# Fitting a minibinder to a hemerythrin domain

A cysteine sits on the helical surface of a hemerythrin domain-containing protein from Martelella, among polar side chains, leucines and arginines. That surface is the target for a 65-residue minibinder. The structures and effects described here come from computer prediction, with no binding measured.

Target: MREPILAENLAPYSALSSTHDTINGLCDALEAVADSLPGNVDRQSCRCLSQTLIPLLERAQQREERQVFPTVRLRSAPASAFERLKNEHFEDLCVAEEASEVLARLARDEEVNKEAAGYLLRGLFTMLRRHIAFESQFVSGLKPPQ

Starting binder: PSEEDIRRFEELFEEFGERAPPEDKEILEDIYEILRDLYVSGRLEIEDVEVLGRVLFKAMQARHQ

Predicted structure:
Amino acid sequence: MREPILAENLAPYSALSSTHDTINGLCDALEAVADSLPGNVDRQSCRCLSQTLIPLLERAQQREERQVFPTVRLRSAPASAFERLKNEHFEDLCVAEEASEVLARLARDEEVNKEAAGYLLRGLFTMLRRHIAFESQFVSGLKPPQ
Amino acid sequence: PSEEDIRRFEELFEEFGERAPPEDKEILEDIYEILRDLYVSGRLEIEDVEVLGRVLFKAMQARHQ
């Protein structure tokens, strides 16, 4: 009996690339808002981010935990790396929740400490970019030939 | 949201799906479900979908340069 093996071996890489594209897009949007502060923000972008940041990030993390991490375990990644990655997922969501609230206030033109808001947004996209760079270390051998 | 707005939402998302790299097509289905649920519930406007689409597409293009 013959099984289709090649496509299944590429699924964790595709899931990782897809989640990283999503996260990078969110980071770019967060950076654009942070760069506009303390000046005028694009209130439309703030509203969009305030509604979409958490659902999109949660779904990306779920895909990583379901489809990427099992393969990384099979390639003998240390158990501490998985604990760190899962802890970062939780921490990133916590910061993202705070950022979503701030973005909602900016979208409504409410009073916020714009310096603190900028620091928070930059902290978030920096955390996210560092997280996806760290994840990339564990699946580089799965990258398909170009 | 009106039937016309739903149709516009579907058209925008189909355009993004046609232009996305093959490895991103699976995640676009997840994103579609999330955005549709938010849009139908009234938490997103059609303009929000357009903004997010441009951001995601730009990130996809940058990765493939």
């Amino acid at each position: 009996m013959r099984e289709p093996i090649l496509a299944e071996n590429l699924a964790p890489y595709s899931a990782l690339s897809s989640t990283h594209d999503t996260i990078n897009g969110l980071c770019d949007a967060l950076e654009a808002v942070a760069d506009s502060l303390p000046g005028n923000v694009d209130r439309q972008s703030c509203r969009c981010l305030s509604q979409t940041l958490i659902p999109l990030l949660e779904r990306a993390q779920q895909r990583e935990e379901r489809q990427v991490f099992p393969t990384v375990r099979l390639r003998s990644a240390p158990a501490s790396a998985f604990e760190r990655l899962k802890n970062e997922h939780f921490e990133d969501l916590c910061v993202a929740e705070e950022a979503s609230e701030v973005l909602a206030r900016l979208a409504r033109d409410e009073e916020v400490n714009k310096e603190a808001a900028g620091y928070l947004l930059r902290g978030l996209f920096t955390m996210l970019r560092r997280h996806i760079a760290f994840e990339s270390q564990f699946v580089s051998g799965l990258k398909p030939p170009q | 949201p009106s039937e016309e707005d739903i149709r516009r939402f579907e058209e925008l998302f189909e355009e993004f799906g046609e232009r996305a790299p093959p490895e991103d097509k699976e995640i676009l289905e997840d994103i579609y479900e999330i955005l549709r649920d938010l849009y139908v519930s009234g938490r997103l406007e059609i303009e929000d979908v357009e903004v997010l689409g441009r951001v995601l597409f730009k990130a996809m293009q940058a990765r493939h340069q």

Each mutant is made from, and compared with, the best design so far, called the baseline. All mutations are in the binder.

## 1. Val51 to Phe

Might this mutant be expected to bind more poorly?

Prediction: No, it should bind far better.

The starting binder has no reliable placement on the target. With Phe51 in helix 3 it settles, resting the ring against target Ser45 and Cys48. The larger hydrophobic side chain probably supplies an anchor that valine cannot. This becomes the baseline.

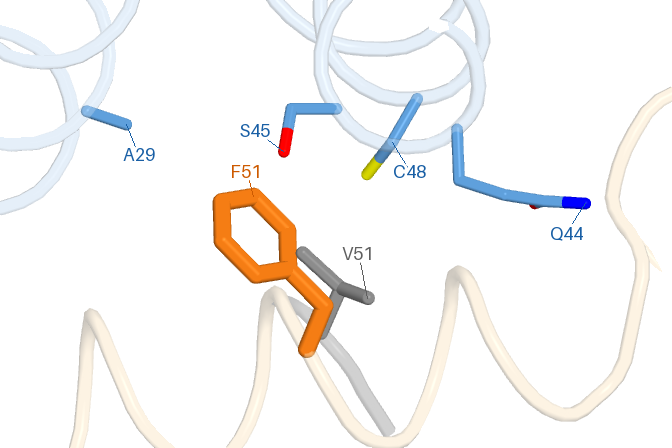
Val51 to Phe near target Gln44, Ser45 and Cys48, with the old side chain gray, the new one orange and target residues blue. Each close-up shows one of several predicted models, with close polar atoms joined by dashes; the discussion ignores those that don't recur across predictions.

## 2. Ile27 to Val

Does this mutation enhance binding?

Prediction: No, binding is essentially unaltered.

In helix 2, Ile27 touches target Ser18 and Arg63, while the shorter valine touches Ser18 and Thr19. Either branched side chain seems adequate, and the baseline stands.

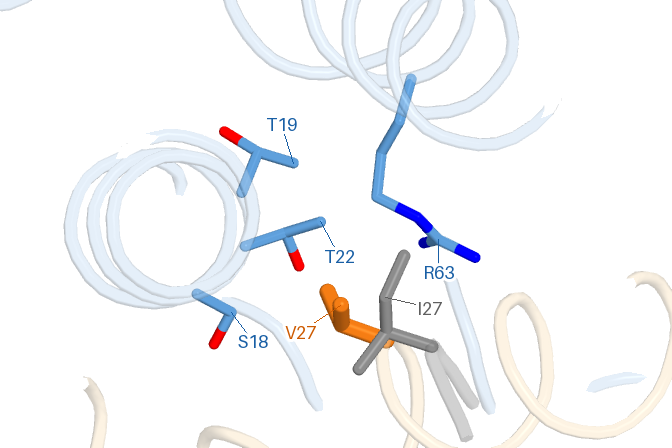
Ile27 to Val beside target Ser18, Thr19 and Arg63.

## 3. Val49 to Ala

Is the effect on affinity positive, negative or null?

Prediction: Strongly negative.

Neither side chain at this helix 3 position keeps contact with the target. Nearby, though, binder Leu52 loses target Leu56, and binder Val55 loses target Gly25 and Ala29, while other contacts form. Valine may support the binder's own fold, and with it the helix's position.

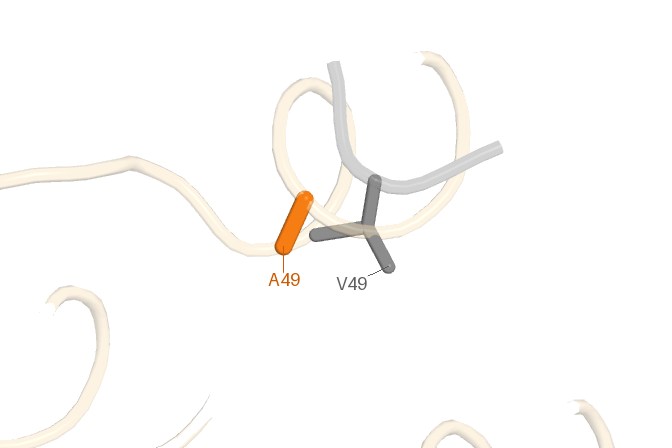
Val49 to Ala, with no target residue near enough to draw.

## 4. Asp30 to Trp and Arg63 to Glu

Is this mutant an improvement or a regression in binding?

Prediction: A large regression.

Binder Asp30, in helix 2, forms salt bridges with target Arg59 and Arg63. The binder's own Arg63, in helix 3, pairs with target Asp21. The mutant removes one charge, reverses the other and has no dependable binding position. Either mutation could be responsible.

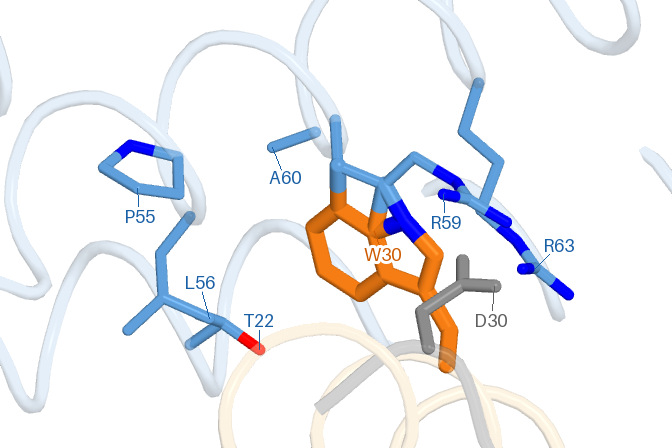
Asp30 to Trp near target Leu56, Arg59 and Arg63.

## 5. Leu38 to Arg

Should this mutation be avoided?

Prediction: Yes, binding drops sharply.

Leu38, in helix 2, only grazes target Gln51 and Thr52. Arginine reaches target Pro55 and hydrogen-bonds to the Gln51 backbone, but binder Arg43 loses its hydrogen bond to Gln51, and binder Leu44 and Leu52 lose contacts too. The long polar side chain apparently disturbs its neighbours.

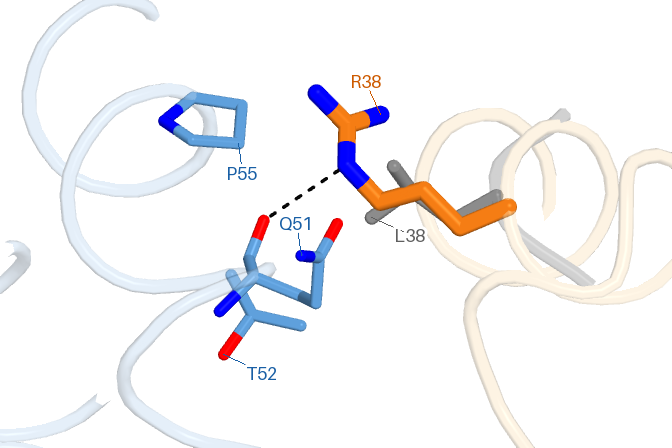
Leu38 to Arg beside target Gln51, Thr52 and Pro55.

## 6. Ile27 to Val and Glu47 to Ser

Might this pair be expected to weaken binding?

Prediction: No, binding should be similar.

Val27 keeps target Ser18 and lets go of target Arg63. In helix 3, Glu47 hardly reaches target Gln44, whereas serine hydrogen-bonds to it through both backbone and side chain. These new bonds bring no clear benefit, so neither mutation is kept.

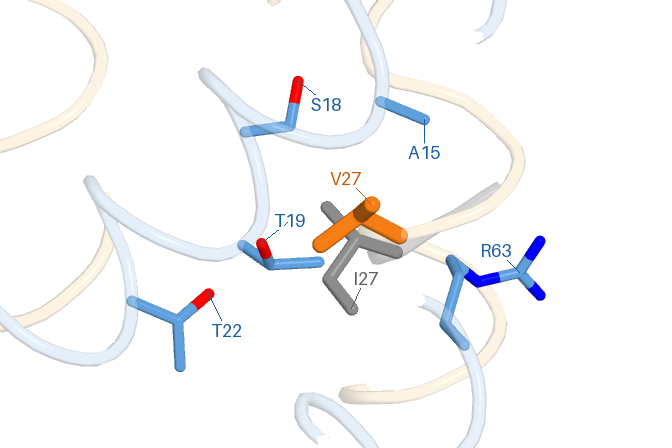
Ile27 to Val near target Ser18, Thr19 and Arg63.

## 7. Pro21 to Glu and Ile27 to Val

Does this combination enhance binding?

Prediction: Yes, greatly.

Val27 again touches target Ser18, and position 21, in a loop, has no lasting target contact before or after. Elsewhere, binder Leu44 and Asp48 gain target Arg47, and Asp48 hydrogen-bonds to target Gln44, although binder Phe51 leaves target Cys48.

Since valine alone is neutral, Glu21 is the likely contributor, perhaps by freeing a loop that proline constrains. Both mutations enter the baseline.

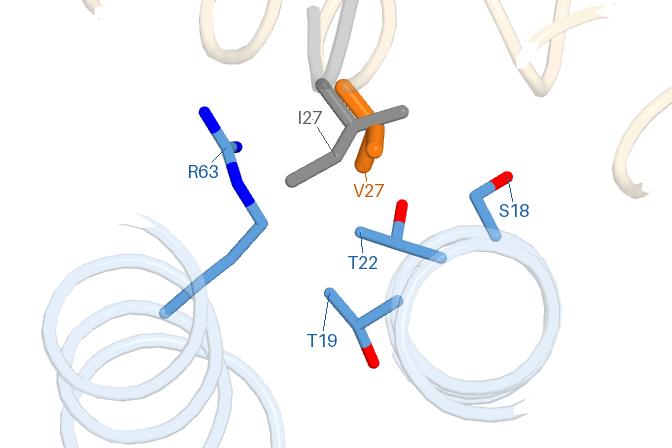
Ile27 to Val with target Ser18, Thr19, Thr22 and Arg63.

## 8. Glu33 to Val and Ala59 to Leu

Is the effect on affinity positive, negative or null?

Prediction: Negative, by a wide margin.

Valine removes Glu33's salt bridge from helix 2 to target Arg59. In helix 3, Ala59 skims target Asp21 and Gly25; leucine presses against Gly25, while binder Leu52 and Leu56 lose target Cys48 and Leu26, respectively. Lost charge, added bulk or both could be to blame.

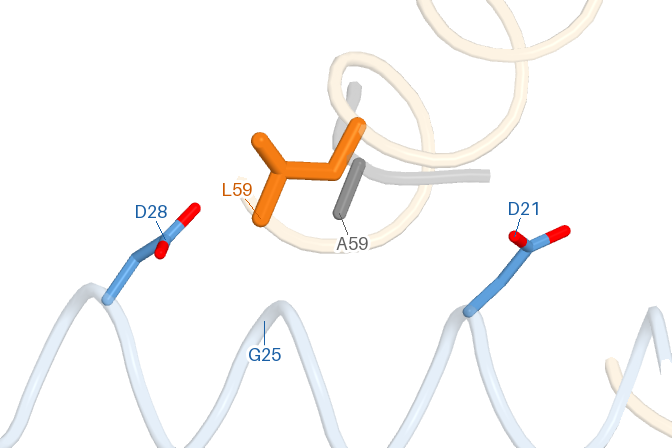
Ala59 to Leu near target Asp21, Gly25 and Asp28.

## 9. Leu35 to Tyr

Does this mutant improve on the baseline's binding, or regress?

Prediction: It regresses badly.

Leu35, in helix 2, just brushes target Thr52. Tyrosine makes fuller contact, but binder Glu23 loses its backbone hydrogen bond to target Ser18, and binder Leu44 loses target Arg47. Losses so far apart suggest that the ring nudges the whole binder.

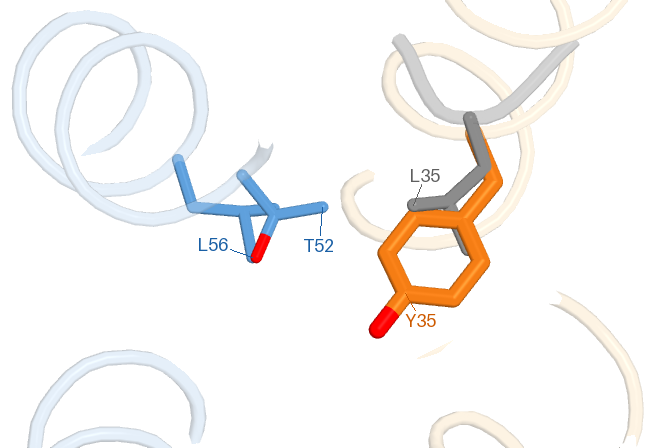
Leu35 to Tyr beside target Thr52 and Leu56.

## 10. Ile31 to Phe and Leu44 to Gln

Should this pair be avoided?

Prediction: Yes, binding falls steeply.

Ile31, in helix 2, lightly touches target Thr22 and Leu56, and the loop residue Leu44 lies against target Arg47 and Gln51. The mutant finds no reliable placement. Phenylalanine may crowd the interface and glutamine may weaken hydrophobic packing, but their effects cannot be separated.

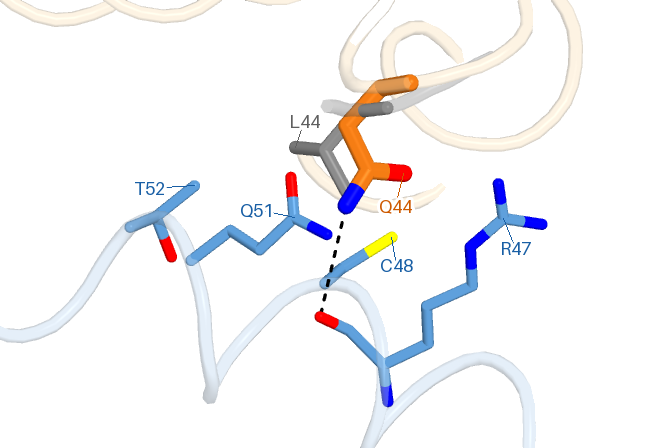
Leu44 to Gln near target Arg47, Cys48, Gln51 and Thr52.

## 11. Asp30 to Val and Arg43 to Lys

Might this mutant be expected to bind more poorly?

Prediction: Yes, much more poorly.

Valine cannot replace Asp30's salt bridges to target Arg59 and Arg63. Lysine keeps the charge of Arg43, a loop residue touching target Gln51. With the binder's placement now uncertain, the lost aspartate is the more natural suspect, though it is not tested alone.

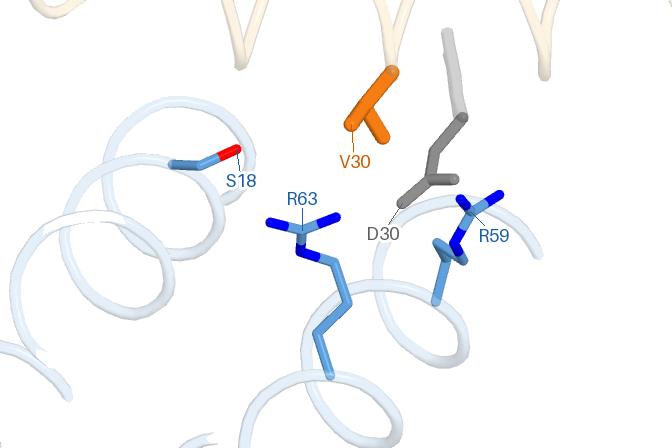
Asp30 to Val near target Ser18, Arg59 and Arg63.

## 12. Asp30 to Asn and Asp48 to Leu

Do these mutations enhance binding?

Prediction: No, they greatly reduce it.

Asp30 pairs with target Arg59 and Arg63, while Asp48, in helix 3, pairs with target Arg47 and hydrogen-bonds to target Gln44. Without these charges the binder shifts: Asn30 meets target Ser18 and Asp21, and Leu48 meets target Gln51. The aspartates plausibly help hold the binder in register.

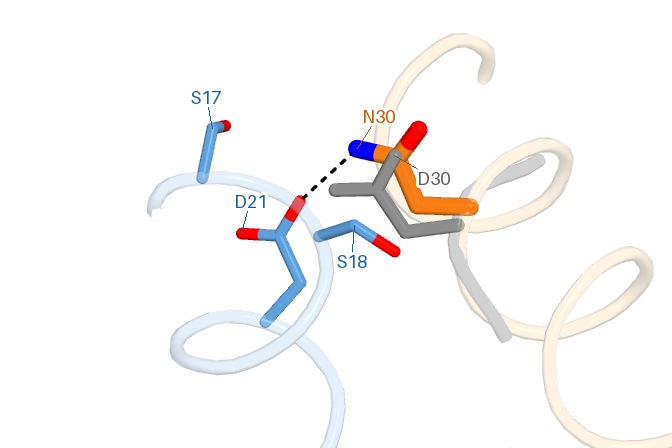
Asp30 to Asn near target Ser17, Ser18 and Asp21, with the old binder overlaid on the new position.

## 13. Glu33 to Arg and Arg63 to Phe

Is the effect on affinity positive, negative or null?

Prediction: Heavily negative.

Glu33's salt bridge to target Arg59 disappears, and the like-charged Arg33 makes no stable target contact. Phe63 still touches target Asp21 but cannot pair with it as the binder's arginine does. Charge matching suffers at both sites, so neither can be singled out.

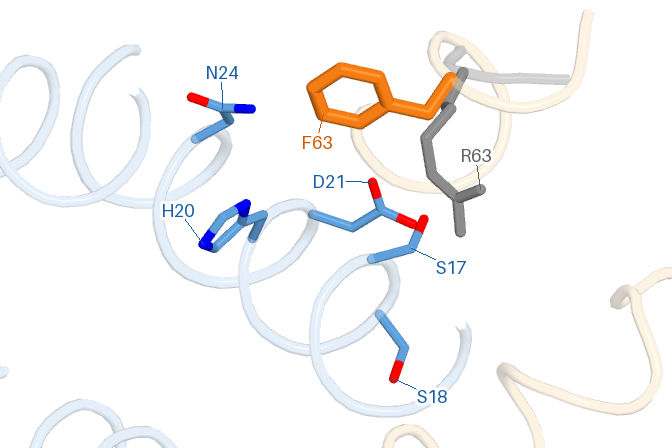
Binder Arg63 to Phe near target Ser17, His20 and Asp21.

## 14. Leu44 to Asp

For binding, is this an improvement or a regression?

Prediction: A severe regression.

An acid near target Arg47 might look attractive, yet the binder no longer settles anywhere convincingly. Leucine probably lies along the nonpolar stretches of target Arg47 and Gln51, a role that short, charged aspartate cannot fill.

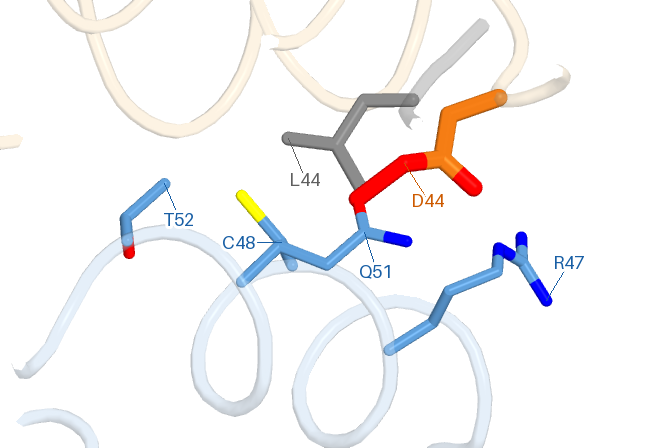
Leu44 to Asp beside target Arg47, Cys48 and Gln51.

## 15. Leu38 to His

Should this substitution be avoided?

Prediction: Yes, binding drops.

Histidine keeps leucine's contacts with target Gln51 and Thr52 and adds a hydrogen bond to the Gln51 backbone. But binder Arg43 loses touch with Gln51. As with arginine here, the new bond seems not to compensate for replacing leucine.

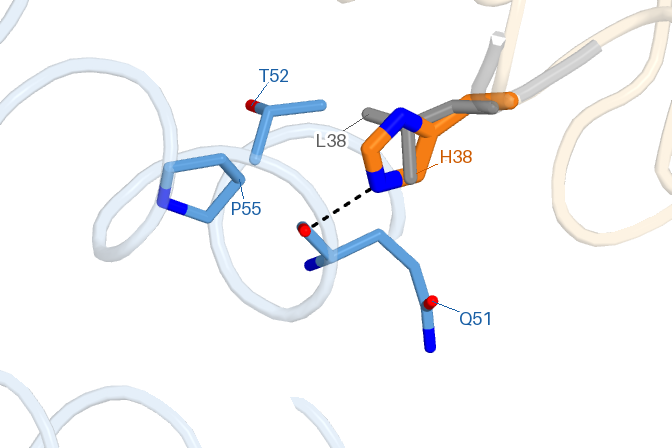
Leu38 to His near target Gln51, Thr52 and Pro55.

## 16. Arg43 to Asn

Might this mutant be expected to bind less well?

Prediction: No, it should bind about as well.

Asparagine touches target Gln51 just as arginine does, suggesting that this loop position needs neither length nor positive charge. The baseline keeps Arg43.

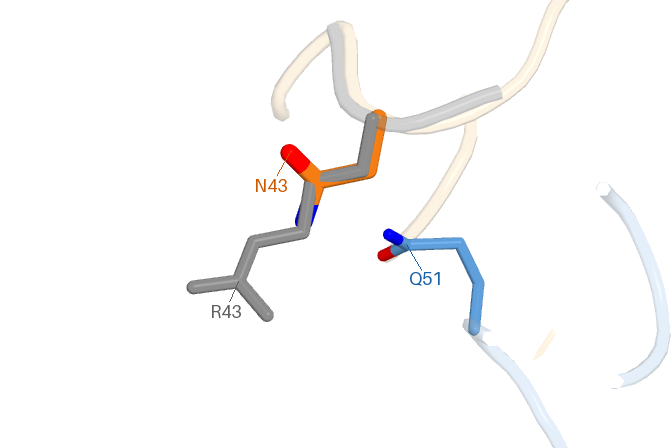
Arg43 to Asn beside target Gln51.

## 17. Glu47 to Arg

Does this charge reversal enhance binding?

Prediction: No, binding is much the same.

Both residues hydrogen-bond to target Gln44 through the backbone, which may explain why the side chain matters so little. The baseline keeps Glu47.

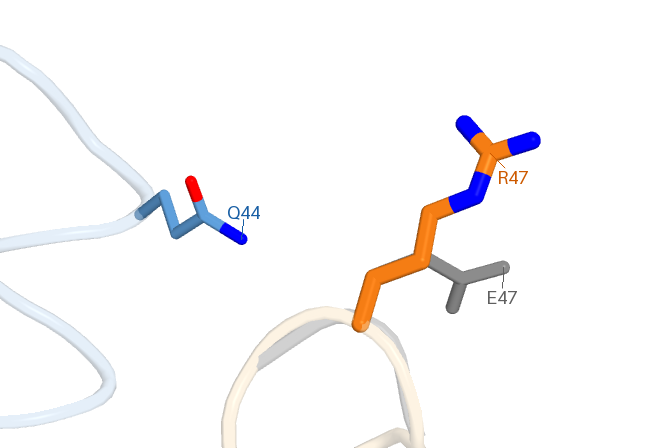
Glu47 to Arg beside target Gln44.

## 18. Leu44 to Trp

Is the effect on affinity positive, negative or null?

Prediction: Strongly negative.

Tryptophan gives up leucine's contact with target Arg47, spreads over target Cys48, Gln51 and Thr52, and hydrogen-bonds to Gln51. Meanwhile, binder Ile34, Leu38 and Asp48 lose target Arg59, Thr52 and Arg47, respectively. The ring appears to fit at its neighbours' expense.

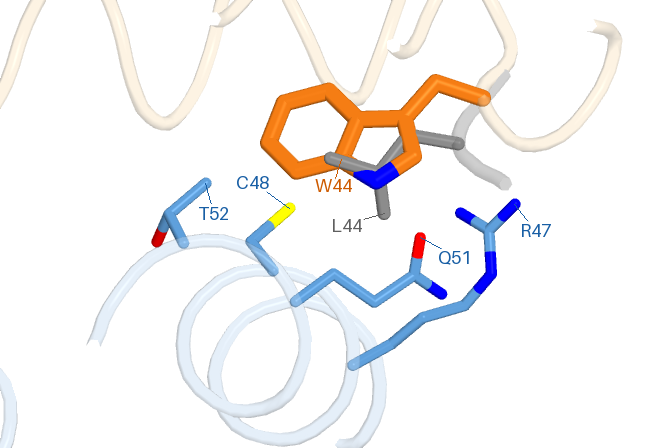
Leu44 to Trp among target Arg47, Cys48, Gln51 and Thr52.

## 19. Arg43 to Lys and Leu44 to Met

Is this mutant a step forward or back in binding?

Prediction: A long step back.

Lys43 has only a faint contact with target Gln51. Met44, like tryptophan, trades target Arg47 for Cys48 and Thr52, and binder Leu38 loses target Gln51 and Thr52. Because position 43 tolerates asparagine, methionine is the likelier cause, though it is not isolated.

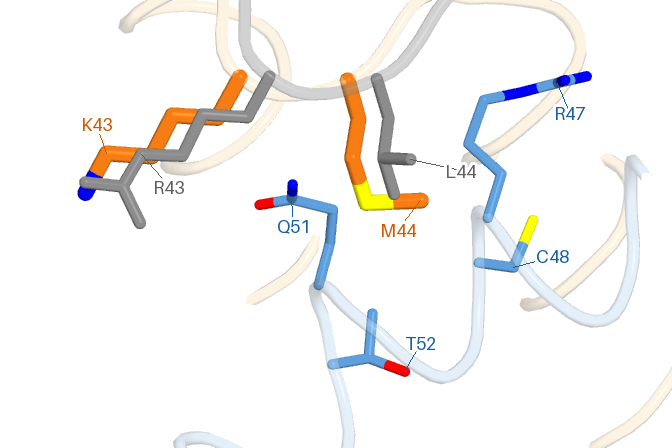
Leu44 to Met and Arg43 to Lys near target Arg47, Cys48, Gln51 and Thr52.

## What this target wants

The best design is mutant 7, carrying Pro21 to Glu, Ile27 to Val and Val51 to Phe. It has a confidently modelled interface and is predicted to bind far better than the starting binder.

Final binder: PSEEDIRRFEELFEEFGERAEPEDKEVLEDIYEILRDLYVSGRLEIEDVEFLGRVLFKAMQARHQ

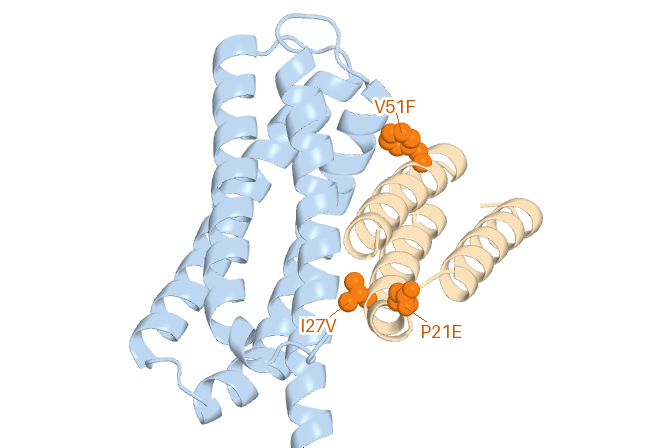
The final complex, with the target pale blue, the binder pale orange and side chains that differ from the start as orange spheres.

The predictions favor well-fitted hydrophobic side chains along the interface. Binder Phe51 ends up against target Gln44, Leu44 against target Arg47 and Gln51, and Leu38 against target Gln51 and Thr52. Binder Ile34, Leu52 and Leu56 extend this surface, though they are never mutated.

They also favor matched charges: binder Glu26, Asp30 and Glu33 facing target Arg59 and Arg63, binder Asp48 facing target Arg47, and binder Arg63 facing target Asp21. This support comes from modelled contacts and double mutants, so individual contributions remain uncertain.

Away from the target, the predictions prefer valine to alanine at binder position 49, and probably glutamate to proline at 21. Positions 27, 43 and 47 tolerate the single substitutions tried. The changes to avoid are removing the paired charges, putting polar residues at 38, enlarging Leu35 and replacing Leu44, even when the new side chain makes extra contacts of its own.